Mutating a nanobody against a Nocardia NIPSNAP family protein

The target was a NIPSNAP family protein from Nocardia.

Target sequence: MITCVVEYVIDPAKIEAFEQFGRRWMELVQRHGGVHHGYFLPGEGASDKAMALFSFDSLSAYEQYRKLFGVDPDFIAADRIRDESGCVLRYDRTFMRPMLPDQD

Starting nanobody, numbered sequentially along the chain: QVQLQESGGGLVQAGGSLRLSCAASGSISNFLYRGWYRQAPGKQRELVAAIMSSGATAYANSVKGRFTISRDNAANTVYLQMNSLKPEDTAVYYCNVDLMTRSGTVRNYWGQGTQVTVSS

Predicted starting complex, target first:
Amino acid sequence: MITCVVEYVIDPAKIEAFEQFGRRWMELVQRHGGVHHGYFLPGEGASDKAMALFSFDSLSAYEQYRKLFGVDPDFIAADRIRDESGCVLRYDRTFMRPMLPDQD
Amino acid sequence: QVQLQESGGGLVQAGGSLRLSCAASGSISNFLYRGWYRQAPGKQRELVAAIMSSGATAYANSVKGRFTISRDNAANTVYLQMNSLKPEDTAVYYCNVDLMTRSGTVRNYWGQGTQVTVSS
């Protein structure tokens, strides 16, 4: 199992668009073989940092999901939320090995 | 830093062929995704073709059988061979890559774009 950790820099003035984007994207990950662990939005401290975590069984499973970007109509619609609003200024991804509690 | 340089665009008659190239330079460890997108005036940017780290490919329905994506990993270059071109293929073509930097972070980069114009 691998976990994709996405670190976002967002435009705080567009937080509602980012929330809409995240809700749509959580559904897409779950539908296409992944487990989404949630979006983490600014609380206290920095106003422009967000994170999302989701997991796949392997990098091969991730590639099957990744190749739907720009092809599948639901992925295209979710990308429009981000692209038209400009809510994401940049992002980075890191693939990590999960060690989760209570998951024996 | 990573820089992407696209080339191979131009003017071509309908039915003709072009080959686009996107060469990457800089501190690169690995490519996880390389793709070609296009944007025509007044339209949204759309995927044309993509190639994954494994070599698996994806194509938009509108270009299947006419376009072929390929790569030269030693040259850090991705290609788009465009055959049987139609006026509807007229657009600015952009390469888009996910690459692992030397620090281990995966970053997404866009090229500056190259114009393809297909005359009828």

All structures and outcomes described here were predicted by computer, and none was measured in an experiment.

The first candidate changed the binder's asparagine 108 to isoleucine, in CDR3, and predicted affinity fell sharply. Asn108 had only grazed target Arg66, Tyr91 and Arg93, and with isoleucine no reliable binding pose emerged. A hydrocarbon side chain probably suited these polar neighbours poorly. The starting design remained the current lead.

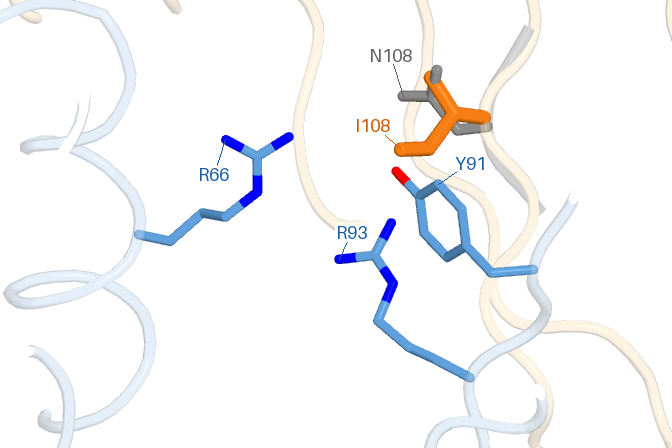
Asparagine 108 to isoleucine, overlaid on the lead's pose near target Arg66, Tyr91 and Arg93, with the old side chain gray, the new one orange and target residues blue. Throughout, dashed lines are the polar contacts of just the one model drawn; the text counts only contacts that most of the models share.

Mutating tyrosine 33 to asparagine, in CDR1, made for a much worse predicted binder. The tyrosine had rested against target Arg66, and the variant could not be placed with confidence. An aromatic ring offers arginine a broad surface that a small amide probably could not replace.

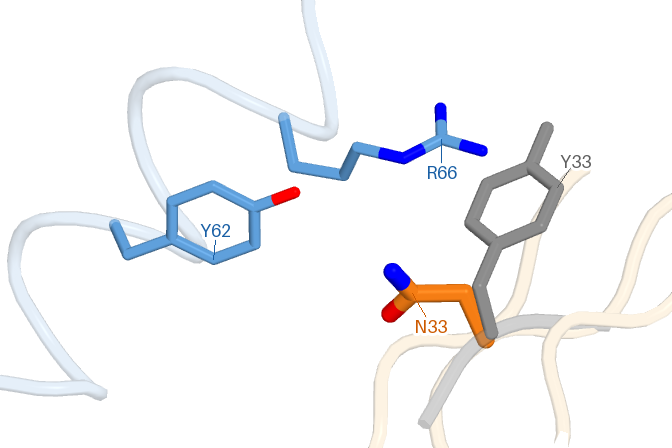
Tyrosine 33 to asparagine, overlaid near target Tyr62 and Arg66.

Grafting leucine 32 to isoleucine onto the current lead greatly loosened its modelled grip. This CDR1 leucine had packed against target Phe95, whereas the variant's pose was uncertain. The two side chains share a size and a hydrophobic character, so the position of the branch apparently mattered.

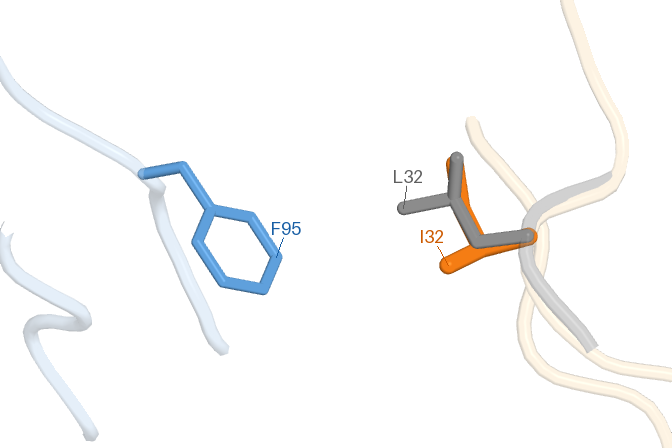
Leucine 32 to isoleucine, overlaid near target Phe95.

With valine 106 to arginine, in CDR3, expected affinity dropped steeply. Val106 had formed a backbone-to-backbone hydrogen bond with target Arg93 and nestled against that residue and Phe95, both on a strand. No dependable pose remained, perhaps because a long, positive side chain now faced another arginine.

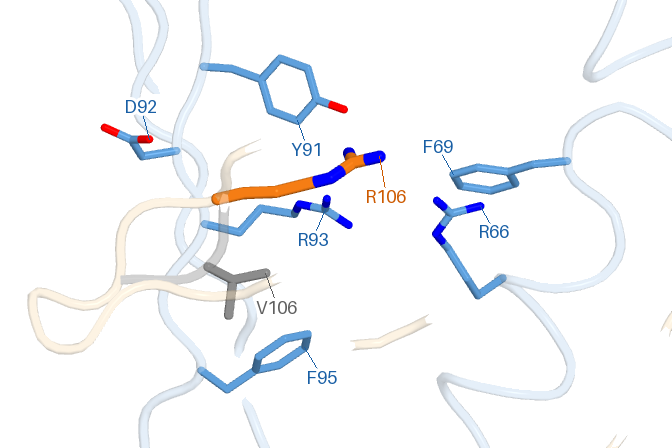
Valine 106 to arginine, overlaid near target Arg66, Tyr91, Arg93 and Phe95.

For the leucine 32 to glutamate candidate, predicted binding was far weaker. The leucine's contact with target Phe95 gave way to an unresolved pose. A carboxylate is a poor partner for a phenyl ring, and together with the isoleucine result this suggested a need for both hydrophobicity and the appropriate shape.

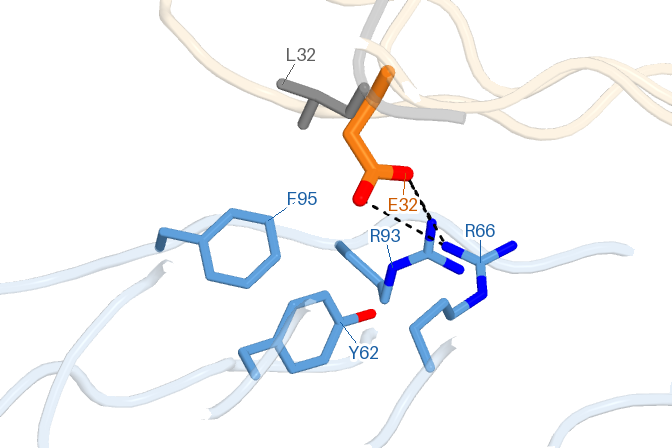
Leucine 32 to glutamate, near target Tyr62, Arg66, Arg93 and Phe95.

Next came asparagine 108 to glycine, which lowered computed affinity greatly relative to the current lead. The asparagine's faint contacts with target Arg66, Tyr91 and Arg93 hardly explained the loss of a credible pose. Glycine may have loosened the loop, and like isoleucine it offered no polar side chain.

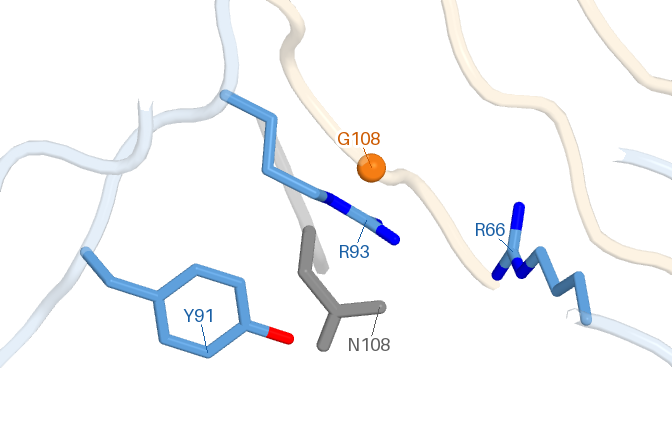
Asparagine 108 to glycine, near target Arg66, Tyr91 and Arg93.

With serine 54 to valine introduced in CDR2, predicted affinity fell a long way. Ser54 had hydrogen bonded through both backbone and side chain to Glu63, on a target helix. Valine, which yielded no trustworthy pose, removed the hydroxyl and added a branch, and either could have been costly.

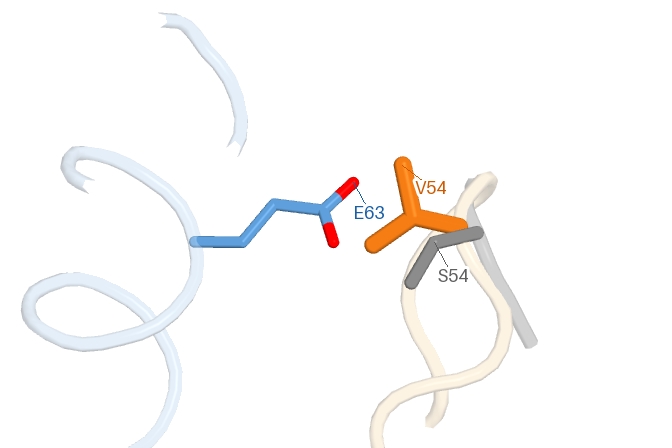
Serine 54 to valine, overlaid near target Glu63.

Combining leucine 32 to lysine, aspartate 98 to glycine and arginine 107 to asparagine made for a far poorer predicted binder. In the lead, Leu32 had touched target Phe95, while in CDR3 Asp98 had formed salt bridges with target Arg66 and Arg93, and Arg107 with target Asp92. The variant had no convincing pose. It gave up hydrophobic packing and charge pairing at once, so no single mutation could be blamed.

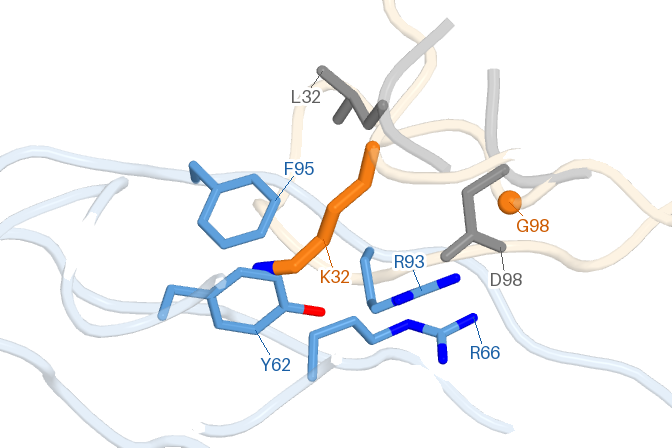
Leucine 32 to lysine and aspartate 98 to glycine, overlaid near target Tyr62, Arg66, Arg93 and Phe95.

Putting serine 54 to threonine into the current lead severely weakened its modelled hold. Threonine kept a hydroxyl that might have replaced the serine's bond to target Glu63, yet its pose was unreliable. Since valine and threonine both branch next to the backbone, crowding or loop strain was the likelier shared cause.

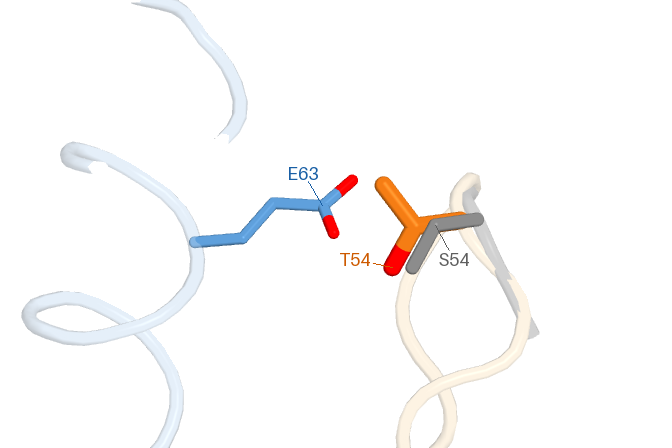
Serine 54 to threonine, overlaid near target Glu63.

With asparagine 96 to tryptophan, at the base of CDR3, expected affinity plunged. Asn96 had made no persistent contact with the target, so lost contacts did not explain why the variant lacked a clear pose. There may simply have been no room for the large indole.

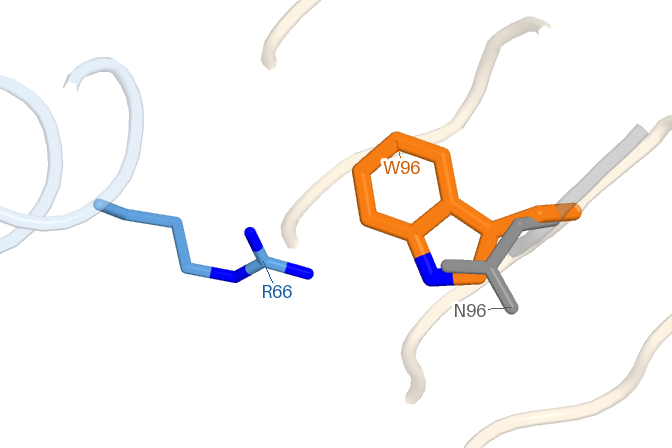
Asparagine 96 to tryptophan, overlaid near target Arg66.

For the alanine 56 to serine candidate, in CDR2, predicted binding was better. The alanine had no lasting target contact, whereas the serine hydrogen bonded to target Lys67. The binder's framework Leu47 also gained a backbone-to-backbone hydrogen bond with target Gly70 and packing against Val71. A hydroxyl probably helped by giving the lysine a partner while adding little bulk. This candidate became the current lead.

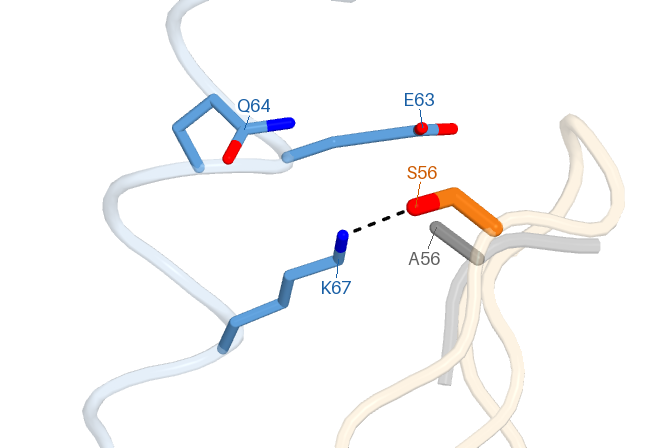
Alanine 56 to serine, near target Glu63, Gln64 and Lys67.

Then came methionine 52 to tryptophan, also in CDR2, which left computed affinity far below that of the current lead. Both side chains lay against target Glu63, Arg66 and Lys67, and the binder's Gln44 gained a contact with target Ile76. However, binder Leu32 lost target Phe95, binder Ser54 lost its backbone bond to target Glu63, and binder Ala58 lost target Lys67. The bulky ring seemed to keep its own contacts at the expense of others.

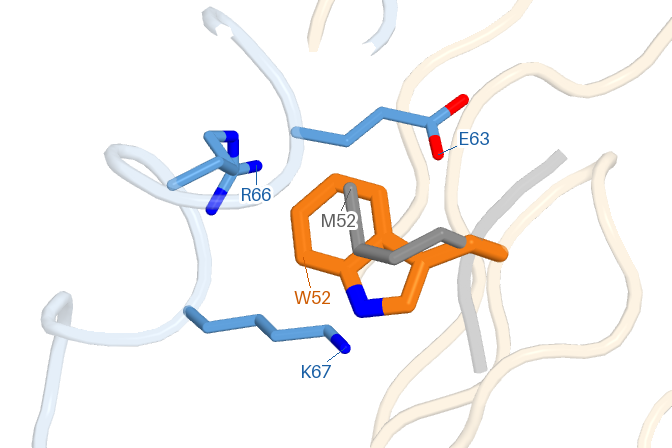
Methionine 52 to tryptophan, near target Glu63, Arg66 and Lys67.

With methionine 52 to leucine, aspartate 98 to glycine and asparagine 108 to proline introduced together, predicted affinity fell heavily. No reliable pose replaced the methionine's packing on the target helix, the aspartate's two salt bridges or the asparagine's light contacts. Losing the acid and altering CDR3 flexibility were plausible causes, but the mutations could not be separated.

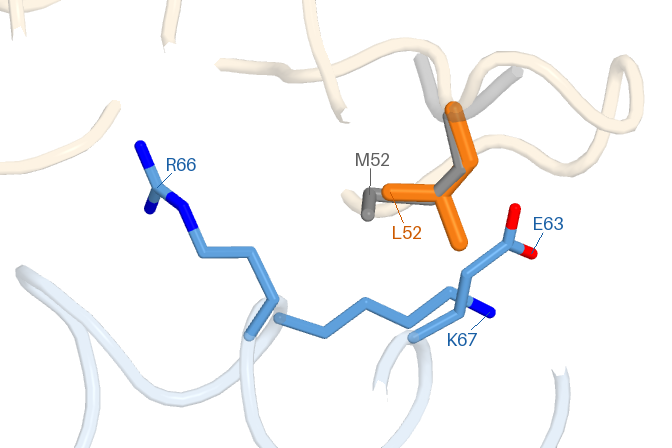
Methionine 52 to leucine, overlaid near target Glu63, Arg66 and Lys67.

Together, methionine 52 to leucine, tyrosine 59 to methionine and asparagine 108 to glutamate made for a better predicted binder. Leu52 kept the packing against target Glu63, Arg66 and Lys67. In CDR2, Met59 brushed target Val71, where the tyrosine had made no regular contact. Glu108 replaced glancing contacts with a hydrogen bond to target Tyr91 and a salt bridge to Arg93.

The pose shifted as well. Binder Ser53 gained a hydrogen bond to target Glu63, while binder Ser56 and Met100 packed against target Lys67 and Leu59, respectively. Binder Leu47 lost its recently gained contacts, and binder Arg107 lost its salt bridge to target Asp92. An acid beside arginines made chemical sense, though no mutation could be credited alone. Leucine 52 was evidently tolerable here, which cast suspicion on its two companions in the previous candidate. All three mutations were carried into the new lead.

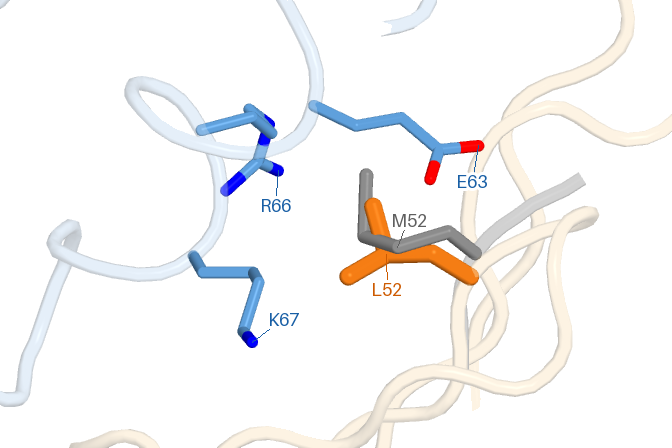
Methionine 52 to leucine, near target Glu63, Arg66 and Lys67.

Grafting tyrosine 33 to glutamate onto the current lead loosened its modelled grip drastically. The ring had leaned on target Arg66, and although glutamate could in principle pair with arginine, no secure pose was found. As with asparagine, the missing aromatic surface was the likely problem.

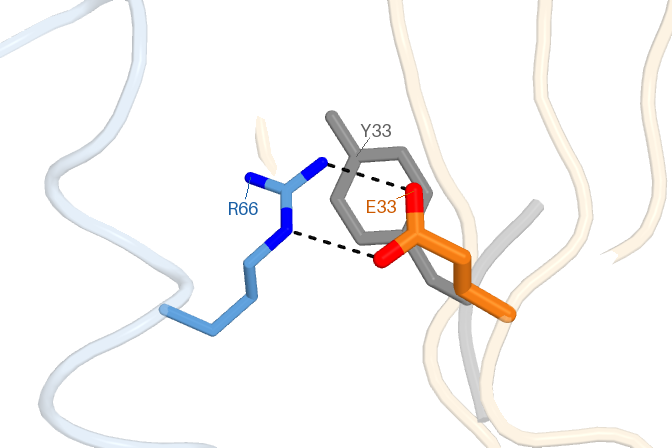
Tyrosine 33 to glutamate, near target Arg66.

With aspartate 98 to tyrosine, glycine 104 to phenylalanine and valine 106 to leucine, all in CDR3, expected affinity was much lower. Asp98 had paired with target Arg66 and Arg93, while Gly104 and Val106 had bonded backbone to backbone with target Phe95 and Arg93, respectively. The variant could not be positioned reliably. Removing a charge and enlarging three side chains may have disrupted the pairing with the target strand, though individual effects were unknown.

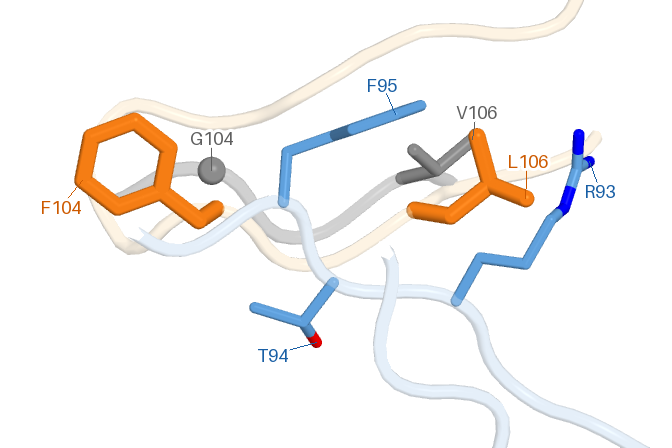
Glycine 104 to phenylalanine and valine 106 to leucine, overlaid near target Arg93, Thr94 and Phe95.

For the leucine 52 to isoleucine candidate, predicted binding improved. Isoleucine kept target Glu63 and Lys67 but exchanged Arg66 for Gln64, and the pose moved. Binder Leu32 gained packing against target Tyr62 and Glu63, and binder Tyr33 against target Lys67. Binder Ser54 lost both bonds to target Glu63, and binder Ser56 lost its packing on target Lys67. The compact, branched side chain probably let CDR1 settle closer to the helix. This candidate became the current lead.

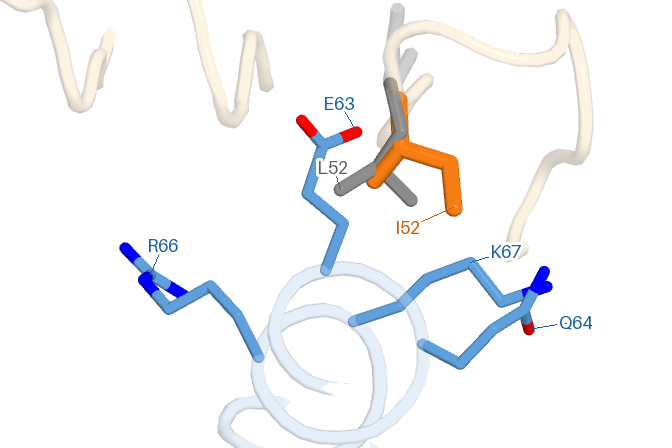
Leucine 52 to isoleucine, near target Glu63, Gln64, Arg66 and Lys67.

That candidate was the best overall, with a confidently modelled interface and far better predicted binding than the start. It carried methionine 52 to isoleucine, alanine 56 to serine, tyrosine 59 to methionine and asparagine 108 to glutamate.

Final sequence: QVQLQESGGGLVQAGGSLRLSCAASGSISNFLYRGWYRQAPGKQRELVAAIISSGSTAMANSVKGRFTISRDNAANTVYLQMNSLKPEDTAVYYCNVDLMTRSGTVREYWGQGTQVTVSS

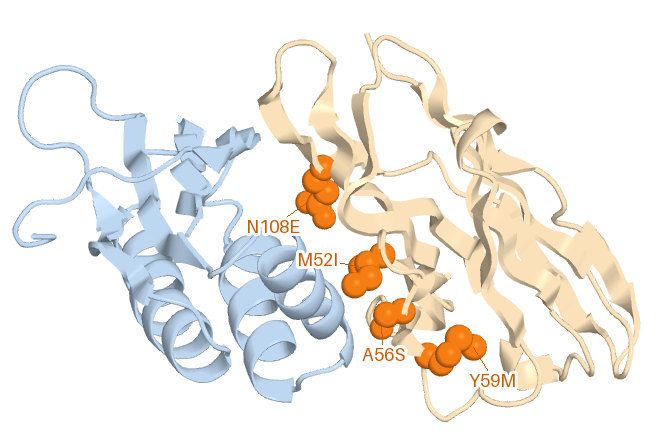
The final complex, with the target pale blue, the binder pale orange and side chains differing from the start as orange spheres.

Along the target helix from Tyr62 to Lys67, the predictions favored close packing supported by small polar groups. On the binder, that meant leucine at 32, which also reached target Phe95, an aromatic ring at 33, a medium-sized hydrophobic residue at 52, preferably isoleucine, and serines at 53 and 56 to bond with target Glu63 and Lys67.

Around the target strand from Tyr91 to Phe95, they favored backbone pairing through binder Val106 and complementary charges. In the final model, binder Asp98 paired with target Arg66 and Arg93, binder Glu108 with target Arg66, and binder Arg107 again with target Asp92. Binder Asn96 hydrogen bonded to target Arg66, and the framework's Arg45 added a salt bridge to target Asp83. The acids at 98 and 108 looked valuable, though neither was tested in isolation.

The predictions argued against tryptophan at binder positions 52 and 96, branching next to the backbone at 32 and 54, glutamate at 32, arginine at 106, isoleucine or glycine at 108, and trading the ring at 33 for a smaller polar side chain.